Side-chain swaps in a minibinder against a bacterial carboxymuconolactone decarboxylase-like domain-containing protein

Target sequence: MARIPLIEQRNQVEPGGEAAFDLIAESRGKVLGPFAALLHSPELAGRTAHLGAYIRFESGLSGEIRELAILTVARQMDCRYEWAMHVPLARKAGVREEAIIAIRAHRAPAGLTDDEAQIVGYVSQLLASHRVDEETYRALEARLGLRALVELTATAGYYGMIACTLNAFDVMPGPADERLPV

Starting binder sequence: GSEELERRKKEFEEAAQKIQEKIIERWYKKMMEGLADPEFTDKDQKKVYRKHKKKIERFKRKKARLRKKLFGE

Here is the predicted structure of the unmutated complex.
């Protein structure tokens, strides 16, 4: 059970916050998960949803790269909700099952292709040691170009913020969702 | 008077909001049905999102035009 009430219906938001609720609903359908928690601060929630729509739907990153990054964040942050929601999306984006298994089990880079290991390594270094070594940085800059590398970095930070929200307020996935052992 | 105009504006906004909610609900159902389908790829998801975005923008323009016609705003 979450530590705070989850705002999933329009009439649950504070007066004046309805526009933020509507913005989130327009871009995502239902208001669930991190946005149901964030809507205790409606302006924050709306701005977060606006950025998230760019990352998910308008960024130049391939879906595969985006979802690899998100799964890596979820694993590094031990975020069960984020993992559960993004495993199916990663599969739809073409992420290999072996990569999902390797990330879930903390076995990276074992079980990953070189291309996958670059993405997972980049994001893991940012979250764990807070710096990216020269070799990983140069390989990804050469592969992706500067704009995409900036977007990859921002994706990791964005989902890091989302994971903080989900973890701080104990927002949990359903019992039938993909499990992340912690 | 001013109170009557504000009541009529509120009724308009509430009716428009119900229509918008139906558009969003239809989008959500299509997305969820697609996500349950193994053949629904990341490209399909982006296409559904883009069509939804266009539909919402068309609705907002129609709402704005009608609001101006009814209330001069």
């Amino acid at each position: 059970m979450a530590r705070i009430p989850l705002i999933e219906q329009r009439n649950q938001v504070e007066p004046g916050g309805e526009a933020a609720f509507d913005l989130i609903a327009e871009s995502r359908g239902k208001v669930l998960g991190p946005f149901a928690a964030l809507l205790h601060s409606p302006e924050l929630a709306g701005r977060t949803a606006h950025l998230g729509a760019y990352i998910r739907f308008e960024s130049g990153l391939s879906g595969e790269i985006r979802e690899l990054a998100i799964l890596t964040v979820a694993r590094q942050m031990d975020c069960r909700y984020e993992w559960a929601m993004h495993v199916p999306l990663a599969r739809k984006a073409g992420v290999r099952e072996e990569a999902i298994i390797a990330i879930r089990a903390h076995r990276a880079p074992a079980g990953l292709t070189d291309d996958e290991a670059q993405i997972v390594g980049y994001v893991s270094q940012l979250l764990a040691s807070h710096r990216v070594d020269e070799e990983t940085y140069r390989a990804l800059e050469a592969r992706l170009g500067l704009r995409a590398l900036v977007e990859l970095t921002a994706t990791a930070g964005y989902y890091g913020m989302i994971a903080c929200t989900l973890n701080a307020f104990d927002v949990m996935p359903g019992p039938a969702d993909e499990r992340l052992p912690v | 008077g001013s109170e009557e105009l504000e009541r009529r504006k509120k009724e308009f906004e509430e009716a428009a909001q119900k229509i918008q909610e139906k558009i969003i609900e239809r989008w959500y159902k299509k997305m969820m049905e697609g996500l349950a389908d193994p053949e629904f790829t990341d490209k399909d998801q982006k296409k559904v999102y883009r069509k939804h975005k266009k539909k919402i923008e068309r609705f907002k323009r129609k709402k704005a035009r009608l609001r101006k016609k009814l209330f001069g705003e």

All structures and outcomes described here were computed, and none was measured at the bench.

1. The first step combined Q20L, in the binder's first helix, with F40W, in the loop between its helices. Predicted affinity increased, and the variant became the running best. Q20 had hydrogen-bonded to the target's E26, whereas leucine rested against the target's D22. F40 had only grazed the target's K92, and W40 formed a backbone hydrogen bond with it. Elsewhere, the binder's Q17 gained a hydrogen bond to target R10 and its M31 met target F57, while its D42 lost a backbone bond to K92. Either swap may have supplied the gain.

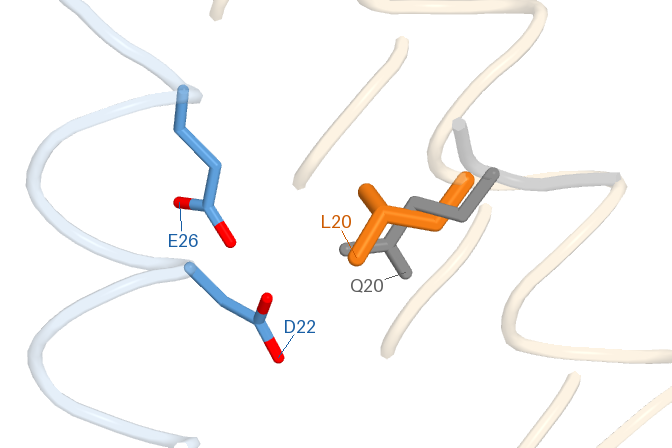
Q20L beside the target's D22 and E26, with the old side chain gray, the new one orange and target residues blue. In every panel, a dashed line is a polar contact in that particular model; the text follows the consensus of the predictions, so the two can differ.

2. W27Y, in the first helix, was predicted to stabilize the complex and was carried forward. Tryptophan had lain across the target's S27, R28 and G29. Tyrosine gave up R28 but added a hydrogen bond to the backbone of S27, suggesting that this site suits a smaller ring with a hydroxyl. The binder's D42 also recovered its backbone bond to target K92, and its Y49 gained a hydrogen bond to target E58, although its K46 and K53 lost some contacts.

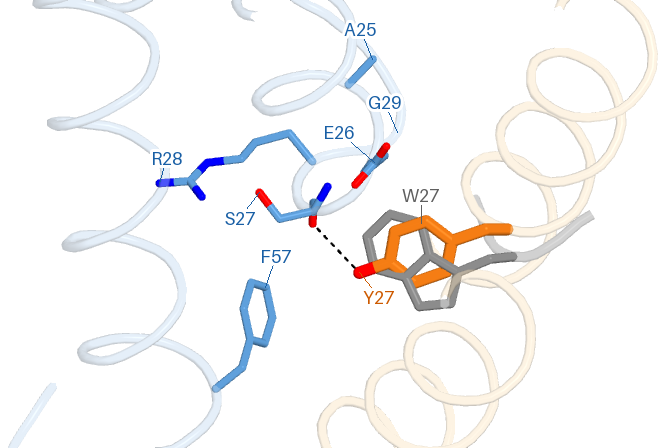
W27Y with the target's A25 to G29 and F57.

3. With K46R and Y49H, both in the second helix, predicted affinity decreased, and the running best stood. Arginine, like lysine, left a positive charge near the target's R66. Histidine still touched the target's S27 and F57 but lost tyrosine's packing and hydrogen bond with E58, and the binder's Y27 no longer packed against S27. The shorter reach of histidine is a plausible cause, though arginine may have contributed.

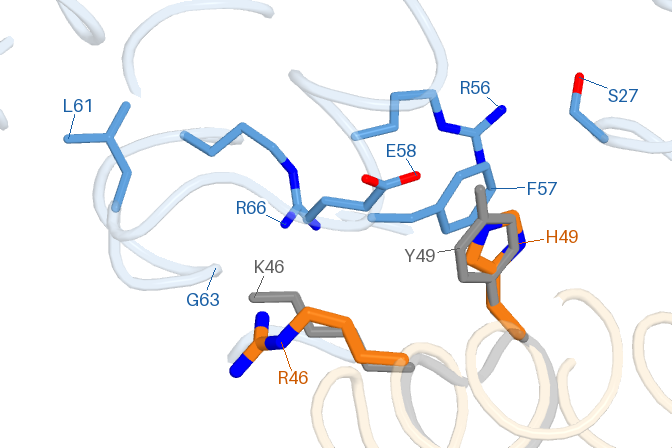
Y49H and K46R among target residues including S27, F57, E58 and R66.

4. Pairing L20A in the first helix with K60R in the second was predicted to destabilize the complex, so neither was kept. L20 had lightly touched the target's D22 and E26, and alanine made no lasting contact. R60 preserved lysine's salt bridge to E26. The cost could reflect either the lost bulk at position 20 or a poorer fit of arginine's broader charged group.

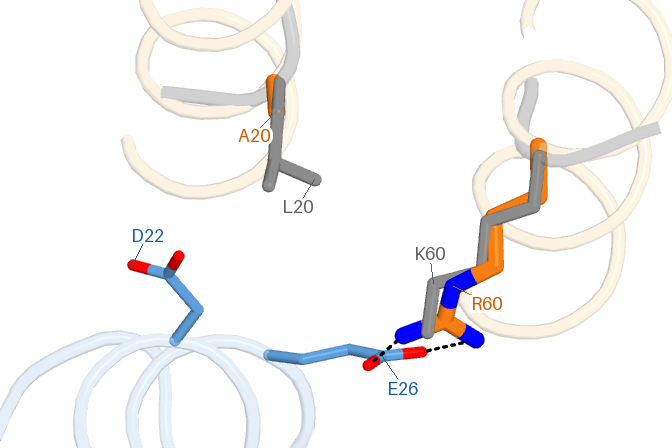
K60R and L20A near the target's D22 and E26.

5. This step introduced L20F and I24Q in the first helix and P38S in the loop. Predicted affinity decreased sharply, and the variant was dropped. Phenylalanine packed more fully than leucine against the target's D22 and E26, the binder's Y27 gained contact with target R28, and serine, like proline, only brushed target K92. Glutamine, however, kept isoleucine's contacts with the target's A25 and G29 while losing E26. A polar amide may suit this packing site poorly, but the three swaps were not separated.

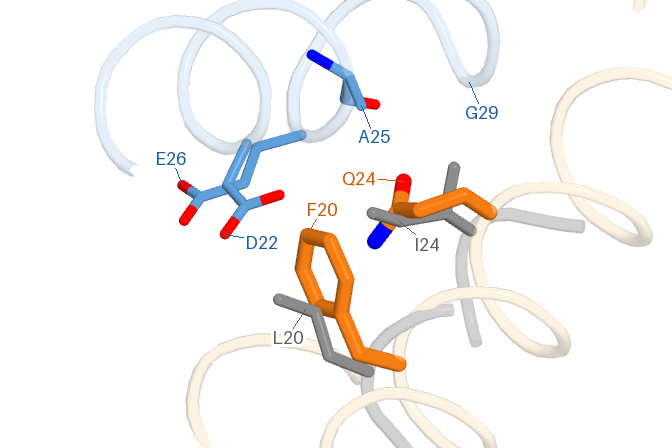
I24Q and L20F against the target's D22, A25, E26 and G29.

6. I24M and Y28F in the first helix, with K46I in the second, left predicted affinity essentially unchanged, and the running best was retained. Methionine held the target's A25 and E26 but not G29. F28 kept tyrosine's contacts with the target's G29 and K30 and added L32, while the binder's Y27 reached R28. Isoleucine removed the positive charge near target R66 but scarcely touched that residue or F57. The swaps were either individually mild or offset one another.

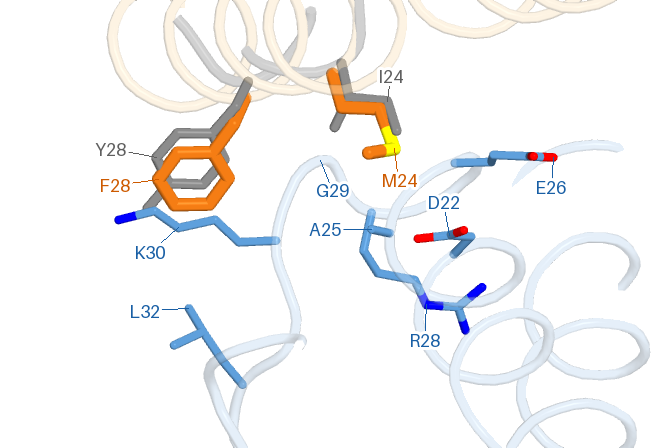
Y28F and I24M with target residues including A25, E26, G29, K30 and L32.

7. Predicted affinity decreased when L20K, in the first helix, was combined with D42E, in the second, and both were discarded. Lysine replaced leucine's light contact with salt bridges to the target's D22 and E26. Glutamate retained aspartate's salt bridge to target R66, backbone bond to K92 and packing against A93. The losses lay elsewhere: the binder's Q17 lost its hydrogen bond to target R10, its Y27 its packing on S27, and its Q45 its packing on F57. New salt bridges thus did not guarantee a gain.

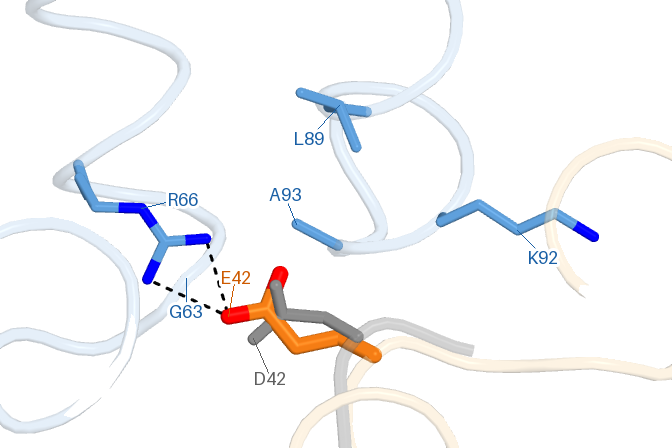
D42E among the target's G63, R66, L89, K92 and A93.

8. H52Y and K60A, both in the second helix, were predicted to destabilize the complex severely and were not adopted. H52 had hydrogen-bonded to the backbone of the target's E26, and K60 had paired with its carboxylate. The variant could not be placed reliably on the target, so its contacts are unknown. Alanine cannot form a salt bridge and tyrosine is larger than histidine, so both holds on E26 may have failed together.

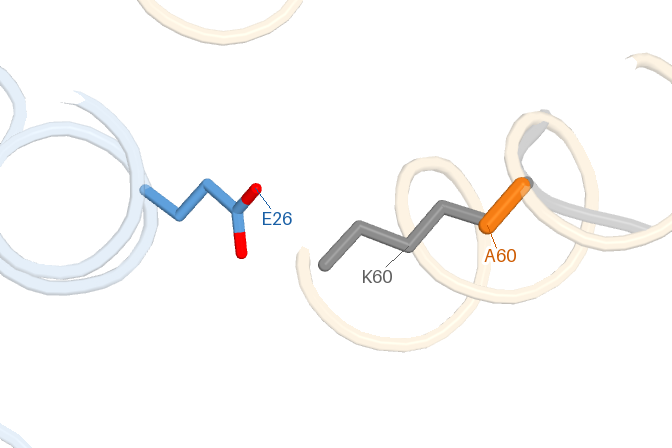
K60A near the target's E26, with the variant overlaid on the earlier design's pose.

9. The swaps I24V and M31A, in the first helix, and D37N, in the loop, produced a large decrease in predicted affinity, leaving the running best in place. Valine kept isoleucine's contacts with the target's A25, E26 and G29, and asparagine kept aspartate's backbone bond to K92. Alanine lost methionine's contact with target F57, and the binder's Y27 lost both its hydrogen bond and its packing at S27. Trimming two hydrophobic side chains may have loosened this helix's fit, though the lost charge could also have mattered.

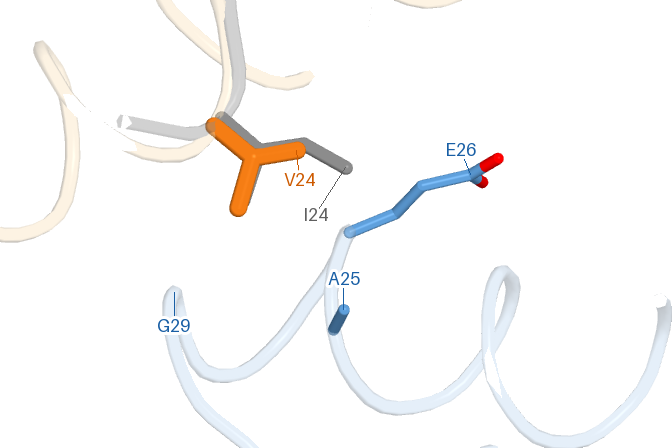
I24V against the target's A25, E26 and G29.

10. Y28W alone, in the first helix, made no appreciable difference to predicted affinity and was not taken up at this step. Tryptophan lay against the target's G29 and K30, as tyrosine had. This stretch of target loop appeared to accept different aromatic rings without rewarding the larger one.

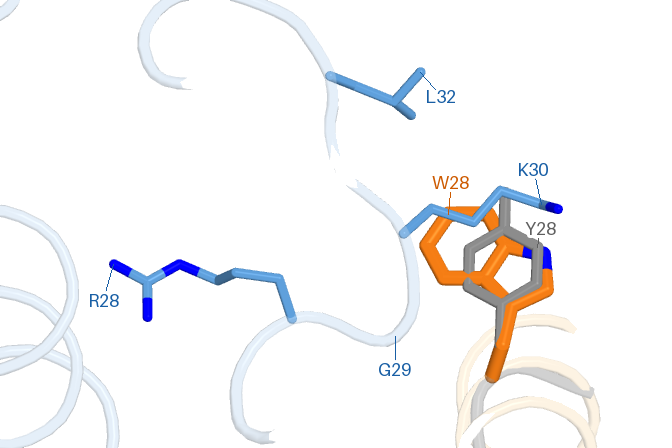
Y28W beside the target's R28, G29, K30 and L32.

11. L35V, in the first helix, and Y49N, in the second, together caused a steep decrease in predicted affinity and were set aside. L35 had packed against the target's K92 and made a backbone hydrogen bond to it, while Y49 had spanned the target's S27, F57 and E58. No dependable binding pose emerged for the variant. Asparagine lacks tyrosine's ring and reach, which would fit the outcome of step 3, but valine may share the responsibility.

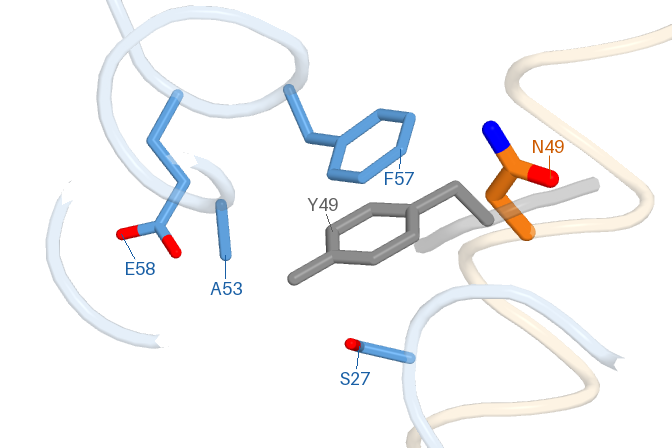
Y49N with the target's S27, A53, F57 and E58.

12. L35V was then paired with K60E, in the second helix. The pair was predicted to destabilize the complex greatly, and the running best stayed. Valine kept the backbone bond to the target's K92 but lost leucine's packing there. Glutamate turned the salt bridge with target E26 into an encounter between negative charges. Repulsion is a likely contributor, although valine, which is shorter than leucine and less suited to helices, was present in both this decline and the previous one.

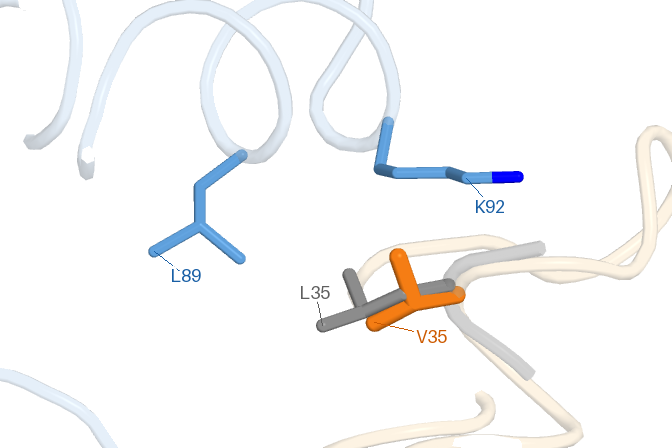
L35V beside the target's L89 and K92.

13. Made on its own, D42E in the second helix decreased predicted affinity and was not retained. Glutamate kept the salt bridge to the target's R66 but lost the backbone bond to K92 and the packing against A93. Its extra methylene may make these interactions harder to satisfy together, though it had managed all of them in step 7, so the explanation is tentative.

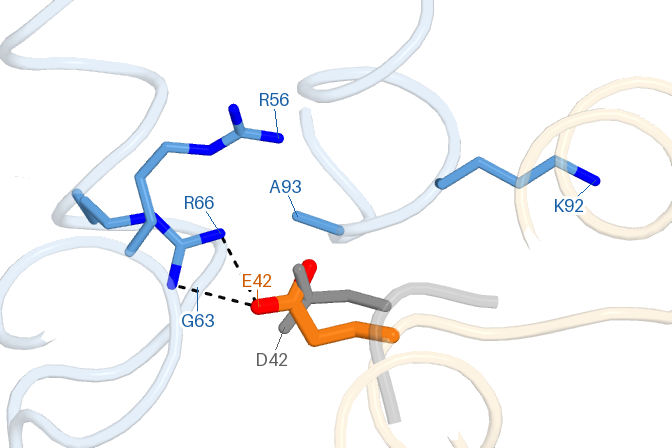
D42E with the target's R56, G63, R66, K92 and A93.

14. Q17Y, in the first helix, was predicted to destabilize the complex strongly, and glutamine was kept. Q17 had hydrogen-bonded to the target's R10 and D22 and packed against R10. The tyrosine variant had no trustworthy pose. An amide can accept a hydrogen bond from arginine while donating one to aspartate, an arrangement that a bulky, rigid ring probably could not reproduce here.

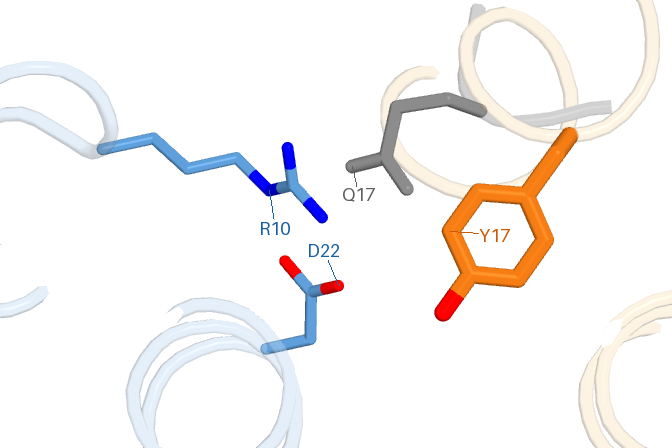
Q17Y near the target's R10 and D22, with the variant overlaid on the earlier design's pose.

15. Y28W returned alongside P38E, in the loop, and K47E, in the second helix. Predicted affinity increased, and all three swaps entered the running best. W28 covered the target's G29 and K30 as tyrosine had, E38 skimmed target K92 as proline had, and position 47 made no lasting target contact before or after. The binder's Y27 gained packing against target R28, but the contacts explain little. Since Y28W alone had been neutral, one or both glutamates probably mattered, perhaps through added negative charge near the target's K92 and R66.

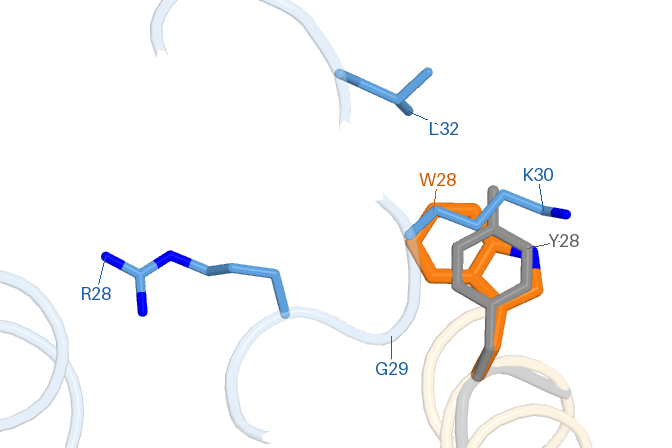
Y28W along the target's R28, G29, K30 and L32.

16. With K53E, in the second helix, predicted affinity decreased greatly, and the swap was rejected. Lysine had formed a salt bridge with the target's E58, whereas glutamate only grazed the target's E26 and S27. The reversal removed an ion pair and placed an acid near acidic target residues, suggesting that any benefit of negative charge depends on its location.

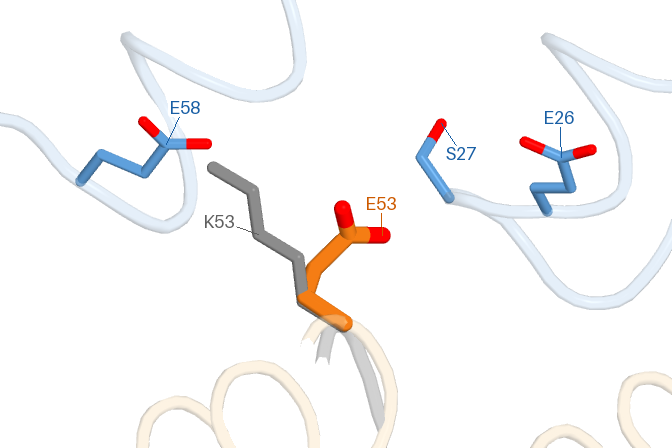
K53E with the target's E26, S27 and E58.

17. L20F in the first helix and D42E in the second left predicted affinity about level, so the running best was unchanged. Phenylalanine rested on the target's D22 as leucine had. Glutamate kept aspartate's interactions with the target's R66, K92 and A93 and added G63. Meanwhile, the binder's Y27, Q45 and Y49 lost packing against the target's R28, F57 and S27, respectively. The earlier cost of D42E was not evident, perhaps offset by phenylalanine or by the swaps from step 15.

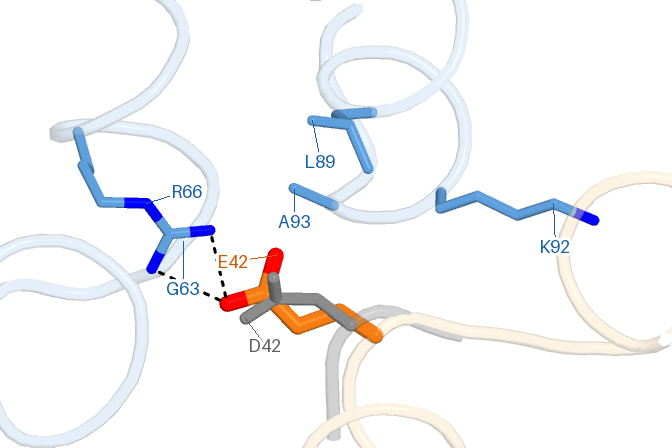
D42E surrounded by the target's G63, R66, L89, K92 and A93.

The best design overall came from step 15 and carried Q20L, W27Y, Y28W, P38E, F40W and K47E. Its predicted affinity was far higher than that of the starting binder, and its interface was modelled with confidence.

Final binder sequence: GSEELERRKKEFEEAAQKILEKIIERYWKKMMEGLADEEWTDKDQKEVYRKHKKKIERFKRKKARLRKKLFGE

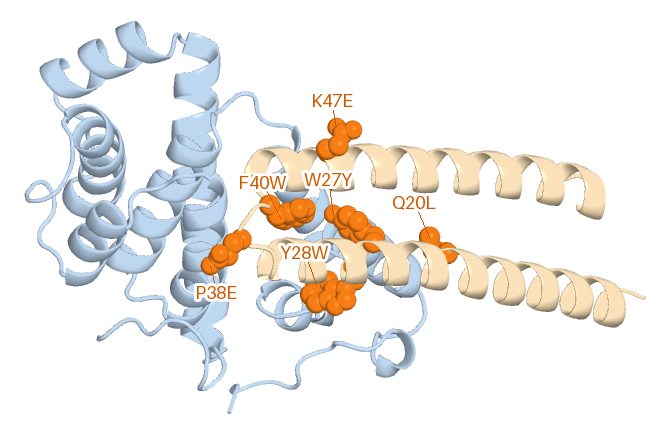
The whole final complex, with the target pale blue, the binder pale orange and side chains that differ from the start as orange spheres.

On the binder's first helix, the predictions favored glutamine at position 17, bridging the target's R10 and D22, and tyrosine at 27, bonding to the backbone of target S27. Position 28 accepted different aromatic rings over the target's G29 and K30. Sizeable hydrophobic side chains appeared preferable at binder positions 20, 24, 31 and 35, although that evidence came from combined swaps. The target's K92 was held largely by backbone hydrogen bonds, from the binder's G34, L35, D37, W40 and D42.

On the second helix, the predictions favored an acid at 42 facing target R66, with aspartate the safer choice, and lysine at 53 facing target E58. Less directly, they supported tyrosine at 49 against the target's S27, F57 and E58, and H52 and K60 holding target E26. Glutamates at binder positions 38 and 47 were favored in combination with W28. The changes to avoid, by these predictions, were an acid at 53 or 60, tyrosine at 17, and probably any shortening of the side chains at 35 and 49.